# Reading a minibinder's interface with RsfS, one mutant at a time

The target was the ribosomal silencing factor RsfS from Thermodesulfobium: MEKDNSRSLALEIINCIKEKQGEDVTMLSIGEKSIICDYFIIASGNSPIQVKAIADKIMERCKELGKNLFKISGYNEGLWVIIDLLDIVVHIFSPMERTYYNLEDFWKGVSVEKF

The starting design was a 74-residue minibinder: RFLPFFSNNPLGEIIPRFAILGREAEEQGKTAEELIEAMKEAAEEIIEEAEDEEDKRIVYEFLKEMIELIKRQQ

Predicted structure:
Amino acid sequence: MEKDNSRSLALEIINCIKEKQGEDVTMLSIGEKSIICDYFIIASGNSPIQVKAIADKIMERCKELGKNLFKISGYNEGLWVIIDLLDIVVHIFSPMERTYYNLEDFWKGVSVEKF
Amino acid sequence: RFLPFFSNNPLGEIIPRFAILGREAEEQGKTAEELIEAMKEAAEEIIEEAEDEEDKRIVYEFLKEMIELIKRQQ
Repeated sequence: MEKDNSRSLALEIINCIKEKQGEDVTMLSIGEKSIICDYFIIASGNSPIQVKAIADKIMERCKELGKNLFKISGYNEGLWVIIDLLDIVVHIFSPMERTYYNLEDFWKGVSVEKF
Repeated sequence: RFLPFFSNNPLGEIIPRFAILGREAEEQGKTAEELIEAMKEAAEEIIEEAEDEEDKRIVYEFLKEMIELIKRQQ
């Protein structure tokens, strides 16, 4: 029903990640198997400083779009930042954390788009 | 290794905990039942500390969905 709005926001977030040179940007269609959100967006920064910069850009863009209801975790450490945007949950990892936790494997079976 | 430090983000707390438990289960050869039990314990801890009833509900719903996912992969 509201999937088209969530997808538009997801694409805006992906653009933010790419503008800040985030890597391995992947979108999982979590809504196929879960009611908690429509999408996970998963990406990497090369360092905690870059992970924070990516998160900053995402939050700035969300505020510009009038999406002020979000929660953030892990920002100060910059190793795994989680931004909960209700319909979308964004995961920005440092490379070692992404490989170790292998979050994407937990959700194999949902549709995956790479950007 | 670690969990997000701020507890006002219930998905930001439970998702890393479940990822850690899943990694540990795989490394230690735990059964699906053992993983599910550990996930229930982690969810209960987060729910007990949550102040908002909606946060508690989100954690419960996520736990239920993860249990179903694990059972289907049996």

The site spanned a strand surface around the target's W80 and I82, a helical region containing Y100, Y101 and W107, and a stretch from K33 to I36. The binder approached it with helix 1, helix 3 and its N-terminal loop.

All structures and binding effects described here were computed, and none was observed in an experiment. Each mutant was built from the running best and compared with it, and substitutions always refer to the binder.

## 1. R23P

R23P was far less likely to bind, by the model. In helix 1, R23 had rested against the target's Y100 and Y101 and hydrogen-bonded to the Y100 backbone. The mutant could not be placed reliably, perhaps because proline, lacking a backbone NH, disrupted the helix.

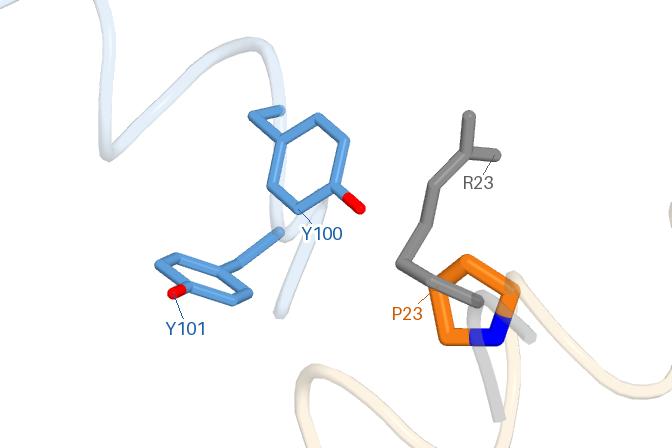
R23P overlaid on the earlier pose near Y100 and Y101, with the old side chain in gray, the new one in orange and target residues in blue. In every panel, a dashed line is a polar contact in that particular model; the text goes by what most predictions agree on, which may be fewer bonds.

## 2. L11W + I20V

L11W + I20V underperformed in silico. In helix 1, W11 kept leucine's contact with the target's I36, added F40, I82 and V89, and hydrogen-bonded to D84, while V20 traded Y101 for Y100. The binder moved, however, and its I15 and P16 lost the target's H91 and I82, respectively. The new contacts may have come at the expense of the overall fit.

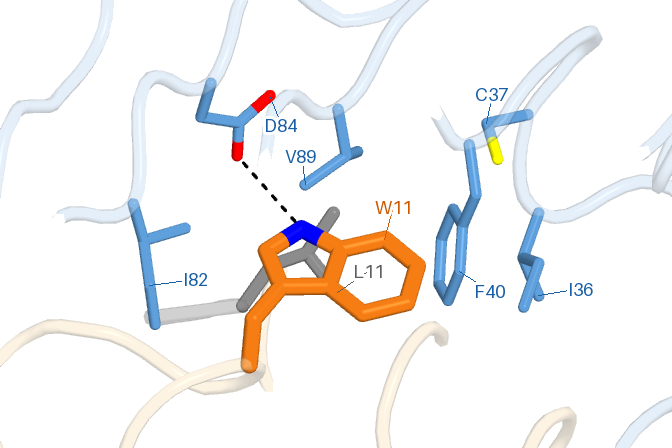
L11W among the target's I36, F40, I82, D84 and V89.

## 3. P4H

With P4H, predicted binding was essentially unchanged. This loop proline had only grazed the target's S73 and G74, and histidine made no lasting contact, suggesting that the position contributed little.

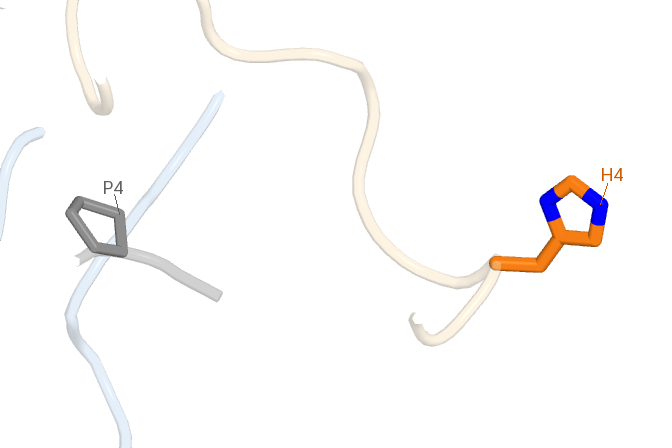
P4H with the old binder overlaid on the new pose and no target residue close enough to draw.

## 4. E65F + R72E

E65F + R72E was predicted to bind far more tightly and became the running best. In helix 3, E65 had hydrogen-bonded to the target's S34 and the I35 backbone. F65 instead nestled against I30, K33, S34 and W107, whose largely nonpolar surfaces suit an aromatic ring. R72 had lacked a stable partner, whereas E72 formed a salt bridge with the target's K33. Both changes made chemical sense, but their contributions were not separated.

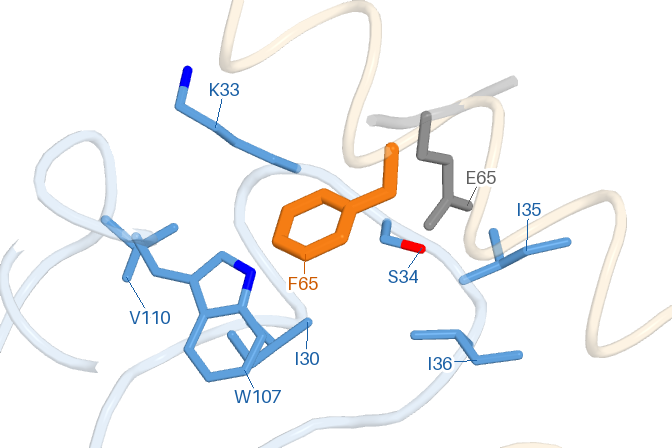
E65F beside the target's I30, K33, S34 and W107.

## 5. S7G + A19L + R23V

Predicted binding fell sharply with S7G + A19L + R23V. Loop position 7 stayed clear of the target. A19 had sat against the target's W80 and Y101, while L19 left Y101 and reached L103, F106 and W107. V23 touched Y100 but lost Y101 and the backbone hydrogen bond. Leucine may have crowded a tight spot, though the other substitutions could have contributed.

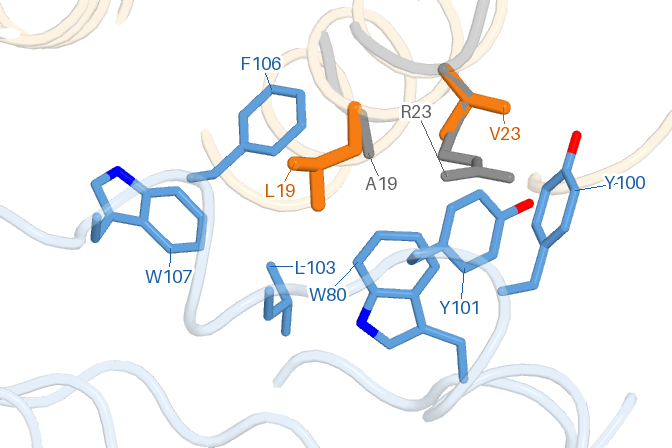
A19L and R23V near the target's W80, Y100, Y101, F106 and W107.

## 6. R23V

R23V alone performed about as well as the running best in silico. Valine gave up the hydrogen bond but still covered the target's Y100 and Y101. That bond therefore seemed dispensable, which shifted suspicion for the previous loss toward A19L, S7G or the combination.

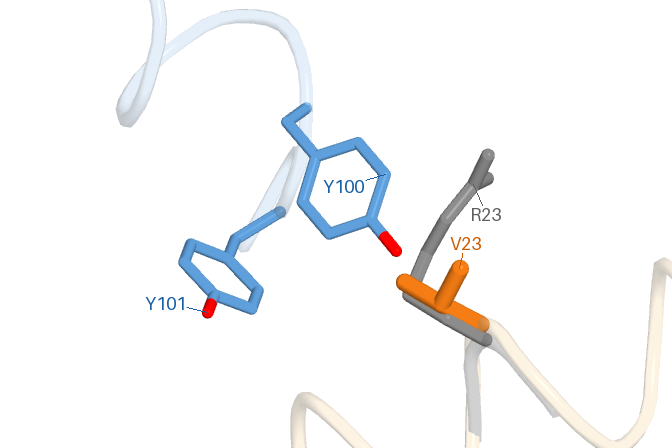
R23V next to the target's Y100 and Y101.

## 7. P16M

P16M was predicted to bind more weakly. In helix 1, P16 had lain against the target's W80 and I82. Methionine kept only W80, although the binder's I15 picked up the target's F40. A compact, rigid ring probably suited this surface better than a long, flexible chain.

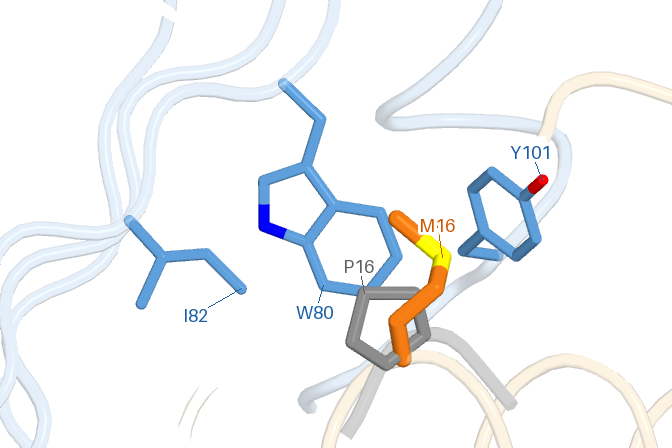
P16M near the target's W80 and I82.

## 8. L11R + P16V + D55E

L11R + P16V + D55E reduced predicted binding. R11 swapped leucine's nonpolar contact with the target's I36 for a salt bridge with D84 and hydrogen bonds to the I36 and L86 backbones. V16 retained the target's W80 and I82, and E55 in helix 3 retained the salt bridge with K71. Yet the binder settled differently, pulling its I15 away from the target's W80 and H91, which may have outweighed the polar gains.

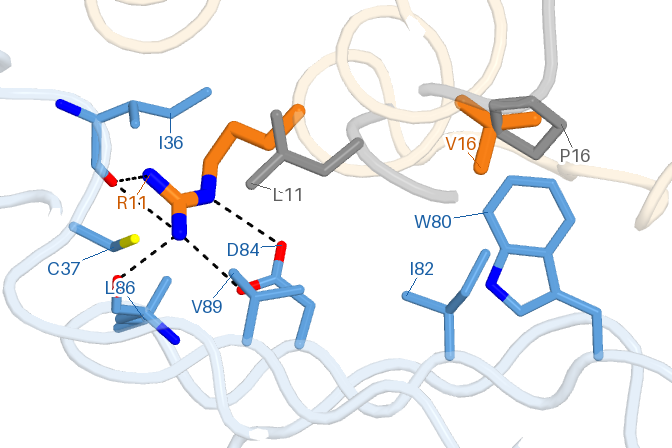
L11R and P16V with the target's I36, W80, I82, D84 and L86.

## 9. P16M + Q73N

P16M + Q73N underperformed by a wide margin in silico. This time M16 touched both W80 and I82 on the target, so losing I82 could not be the whole explanation for methionine's cost. In helix 3, N73 lost glutamine's faint contacts with the target's D105, F106 and K108, and the binder's F62 came off the target's F40. These modest changes did not readily explain so large a drop.

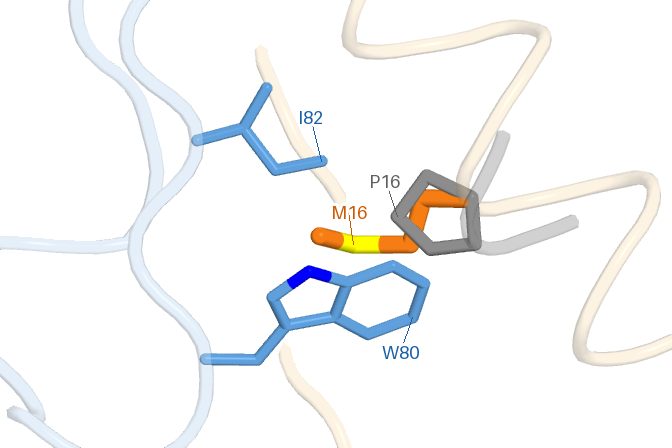
P16M beside the target's W80 and I82.

## 10. E68A + Q73R

The model rated E68A + Q73R much less likely to bind, and found no dependable placement for it. In helix 3, E68 had just brushed the target's K33, and Q73 had skirted D105, F106 and K108. Removing a negative charge and adding a positive one near these lysines may have been unfavorable.

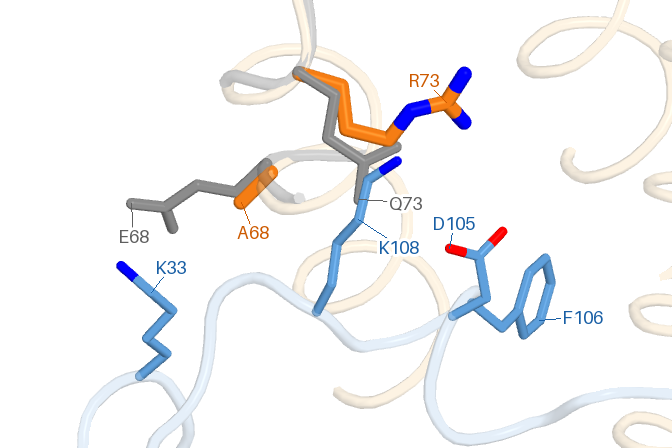
E68A and Q73R overlaid on the earlier pose near the target's K33, D105, F106 and K108.

## 11. N9Y

Predicted binding was reduced by N9Y. This loop asparagine had hydrogen-bonded to the target's S73 and the I82 backbone. Tyrosine leaned on K71, S73 and D84 without replacing those bonds. The binder's D55 also lost its salt bridge with the target's K71, and its F62 lost F40, so the cost may have extended beyond the loop.

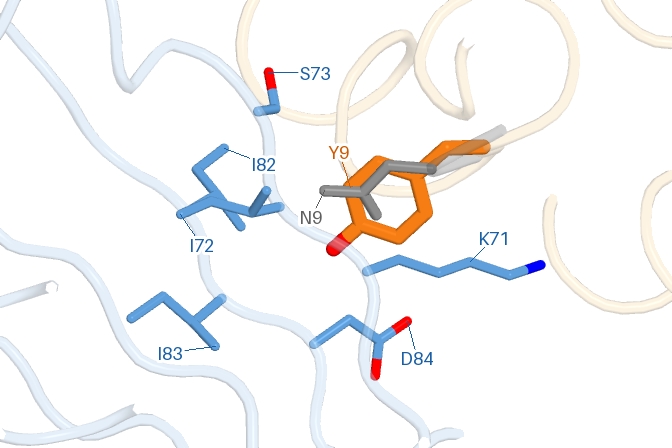
N9Y near the target's K71, S73, I82 and D84.

## 12. F18Y + R23I

F18Y + R23I left predicted binding about where it was. In helix 1, Y18 made firmer contact with the target's F106 than phenylalanine had, while the binder's I20 slipped off the target's Y101. Like valine, I23 covered Y100 and Y101 without a hydrogen bond, again suggesting that nonpolar contact was enough there.

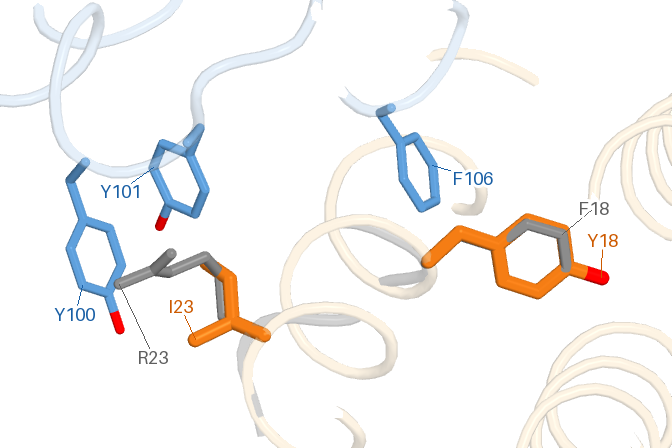
F18Y and R23I with the target's Y100, Y101 and F106.

## 13. I20R + F62V + Q73Y

I20R + F62V + Q73Y was less likely to bind, by the model. R20 replaced nonpolar contact with the target's Y101 with a hydrogen bond, and Y73 only skimmed G109. In helix 3, F62 had reached the target's F40 and W107, but V62 met only I36. Losing the ring was a plausible cause, though it was not tested alone.

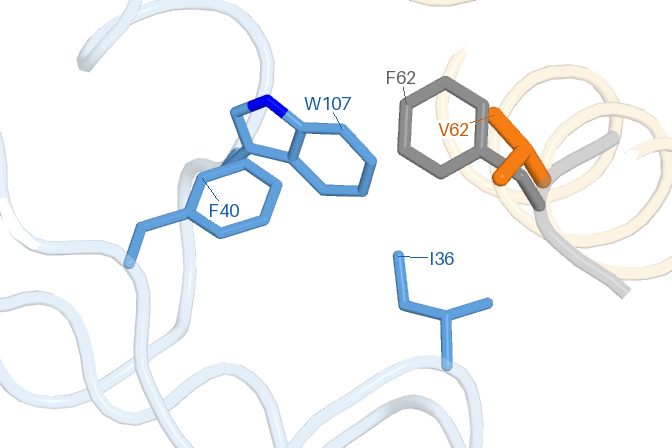
F62V near the target's I36, F40 and W107.

## 14. L11Q + I20L + F65H

L11Q + I20L + F65H fared far worse in silico, yielding no trustworthy complex. L11 had touched the target's I36, I20 its Y101, and F65 the patch around I30 and W107. Making positions 11 and 65 more polar probably weakened these nonpolar anchors, but no single substitution could be blamed.

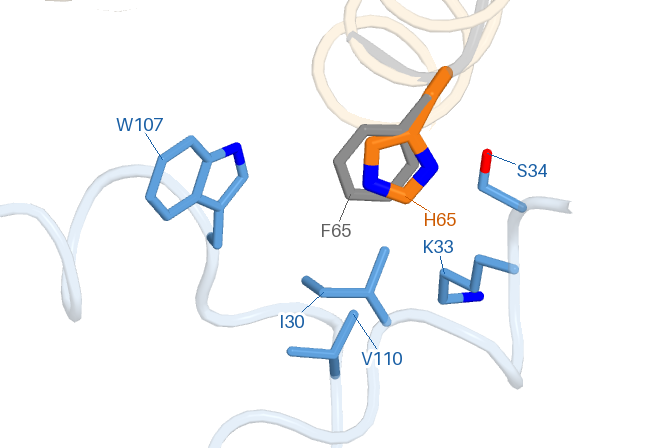
F65H overlaid on the earlier pose near the target's I30, K33, S34, W107 and V110.

## 15. N9Y + I20E + F62Y

N9Y + I20E + F62Y outperformed the running best in silico and replaced it. E20 stayed against the target's Y101 and added a hydrogen bond to it. Y62 exchanged F40 for I36 and hydrogen-bonded to W107, while the binder's F65 moved from W107 to V110. Y9 lost asparagine's contacts, and the binder's D55 again parted from the target's K71. Since N9Y alone had been unfavorable, the gain probably came from I20E, F62Y or the combination.

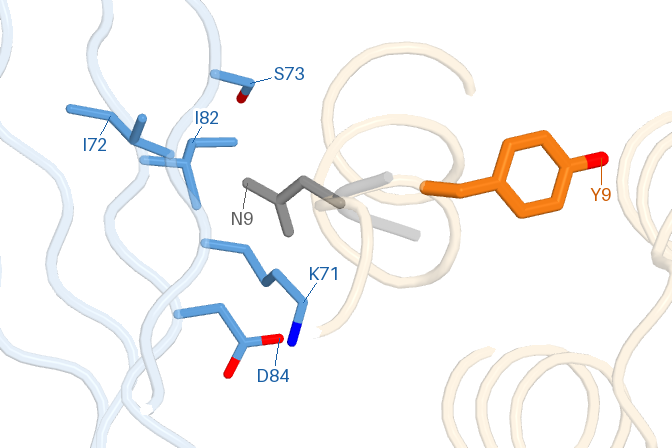
N9Y with the target's K71, I72, S73, I82 and D84.

## 16. L11M + I58F

L11M + I58F made little difference to predicted binding. M11 firmed up leucine's now marginal contacts with the target's D84 and V89, and F58 in helix 3 did the same for isoleucine's with I36. The salt bridge from the binder's D55 returned too. The contacts did not reveal why this brought no benefit.

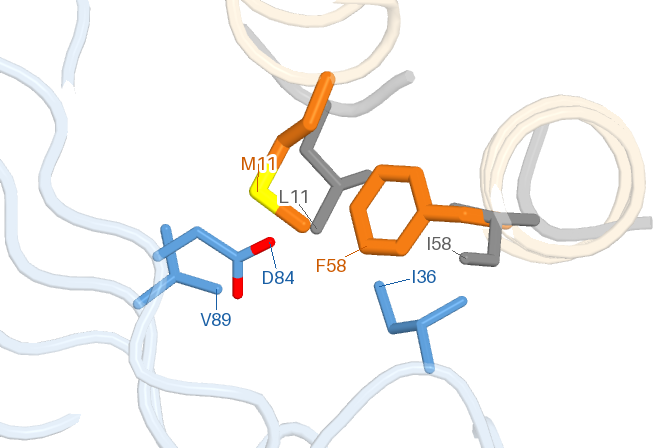
L11M and I58F beside the target's I36, D84 and V89.

## 17. I58R

I58R improved predicted binding and became the running best. Where isoleucine had hardly reached the target's I36, arginine formed a salt bridge with D84, hydrogen-bonded to the I36 and L86 backbones and lay along L86. The binder repositioned, with its Y9 bonding to the target's D84, its L11 regaining I36 and its D55 rejoining K71.

R11 had found the same partners in mutant 8. Supplying arginine from position 58 may have worked better because it left L11 and I15 engaged.

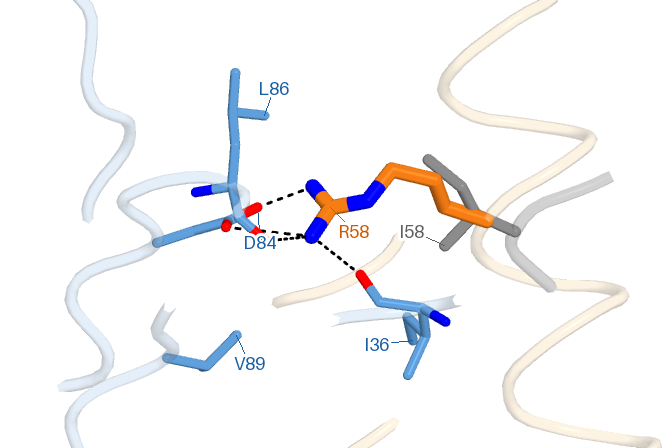
I58R among the target's I36, D84, L86 and V89.

## 18. A19V + L69A

A19V + L69A was predicted to bind much more weakly. V19 kept the target's Y101 but traded W80 for F106, and the binder's I15 and F18 lost contacts nearby. In helix 3, L69 had rested on the target's K33, W107 and G109, while alanine only grazed F106. Crowding at 19, a gap at 69 or both could have been responsible.

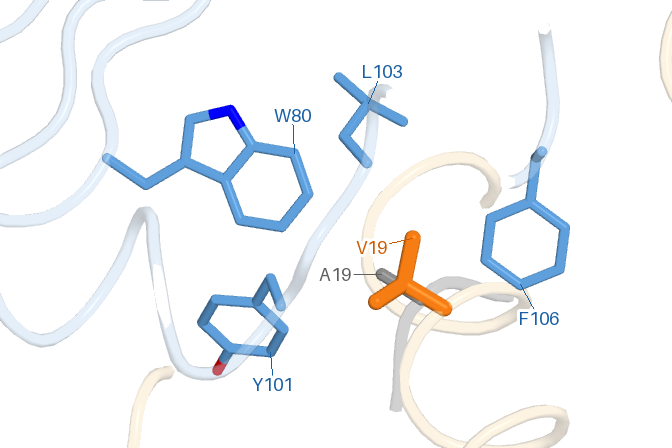
A19V near the target's W80, Y101, L103 and F106.

## The overall best

Mutant 17 was the overall best, carrying N9Y + I20E + I58R + F62Y + E65F + R72E. It far outperformed the starting design in silico, with a confidently predicted interface.

Its sequence was: RFLPFFSNYPLGEIIPRFAELGREAEEQGKTAEELIEAMKEAAEEIIEEAEDEEDKRRVYEYLKFMIELIKEQQ

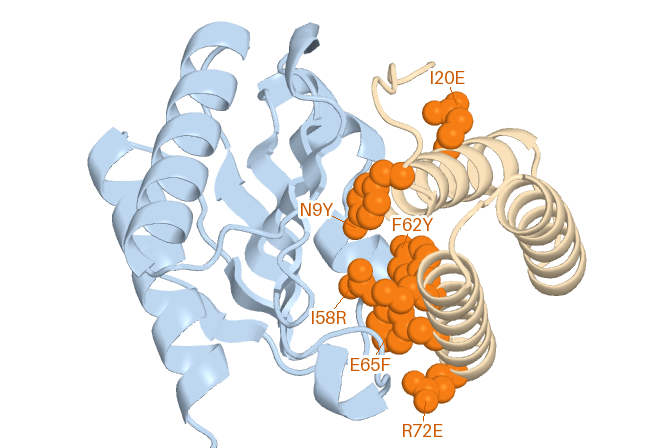
The final complex, with the target in pale blue, the binder in pale orange and the substituted side chains as orange spheres.

## What this target wants from a binder

Along helix 1, the predictions favored a close nonpolar fit to the target's W80, I82 and Y101, carried by the binder's I15, P16 and A19. Leucine at 11 served the target's I36, and glutamate at 20 could hydrogen-bond to Y100 and Y101. Position 23 accepted arginine, valine or isoleucine against those tyrosines.

Along helix 3, the favored designs had aromatic rings at 62 and 65 and leucine at 69, covering the target's surface around I30, I36 and W107. Complementary charges bordered this patch: the binder's R58 paired with the target's D84, its D55 with K71, and its E68 and E72 with K33. The clearest individual gain came from arginine at 58.

The predictions argued against proline at 23 and methionine at 16. Tyrosine at 9, although carried forward, was unfavorable on its own. With less certainty, because they came in combinations, the results also discouraged larger residues at 19, smaller ones at 62 or 69, polar replacements at 11 or 65, and added positive charge near the target's K33 and K108. Extra contacts tended to help little when the existing fit was disturbed to make them.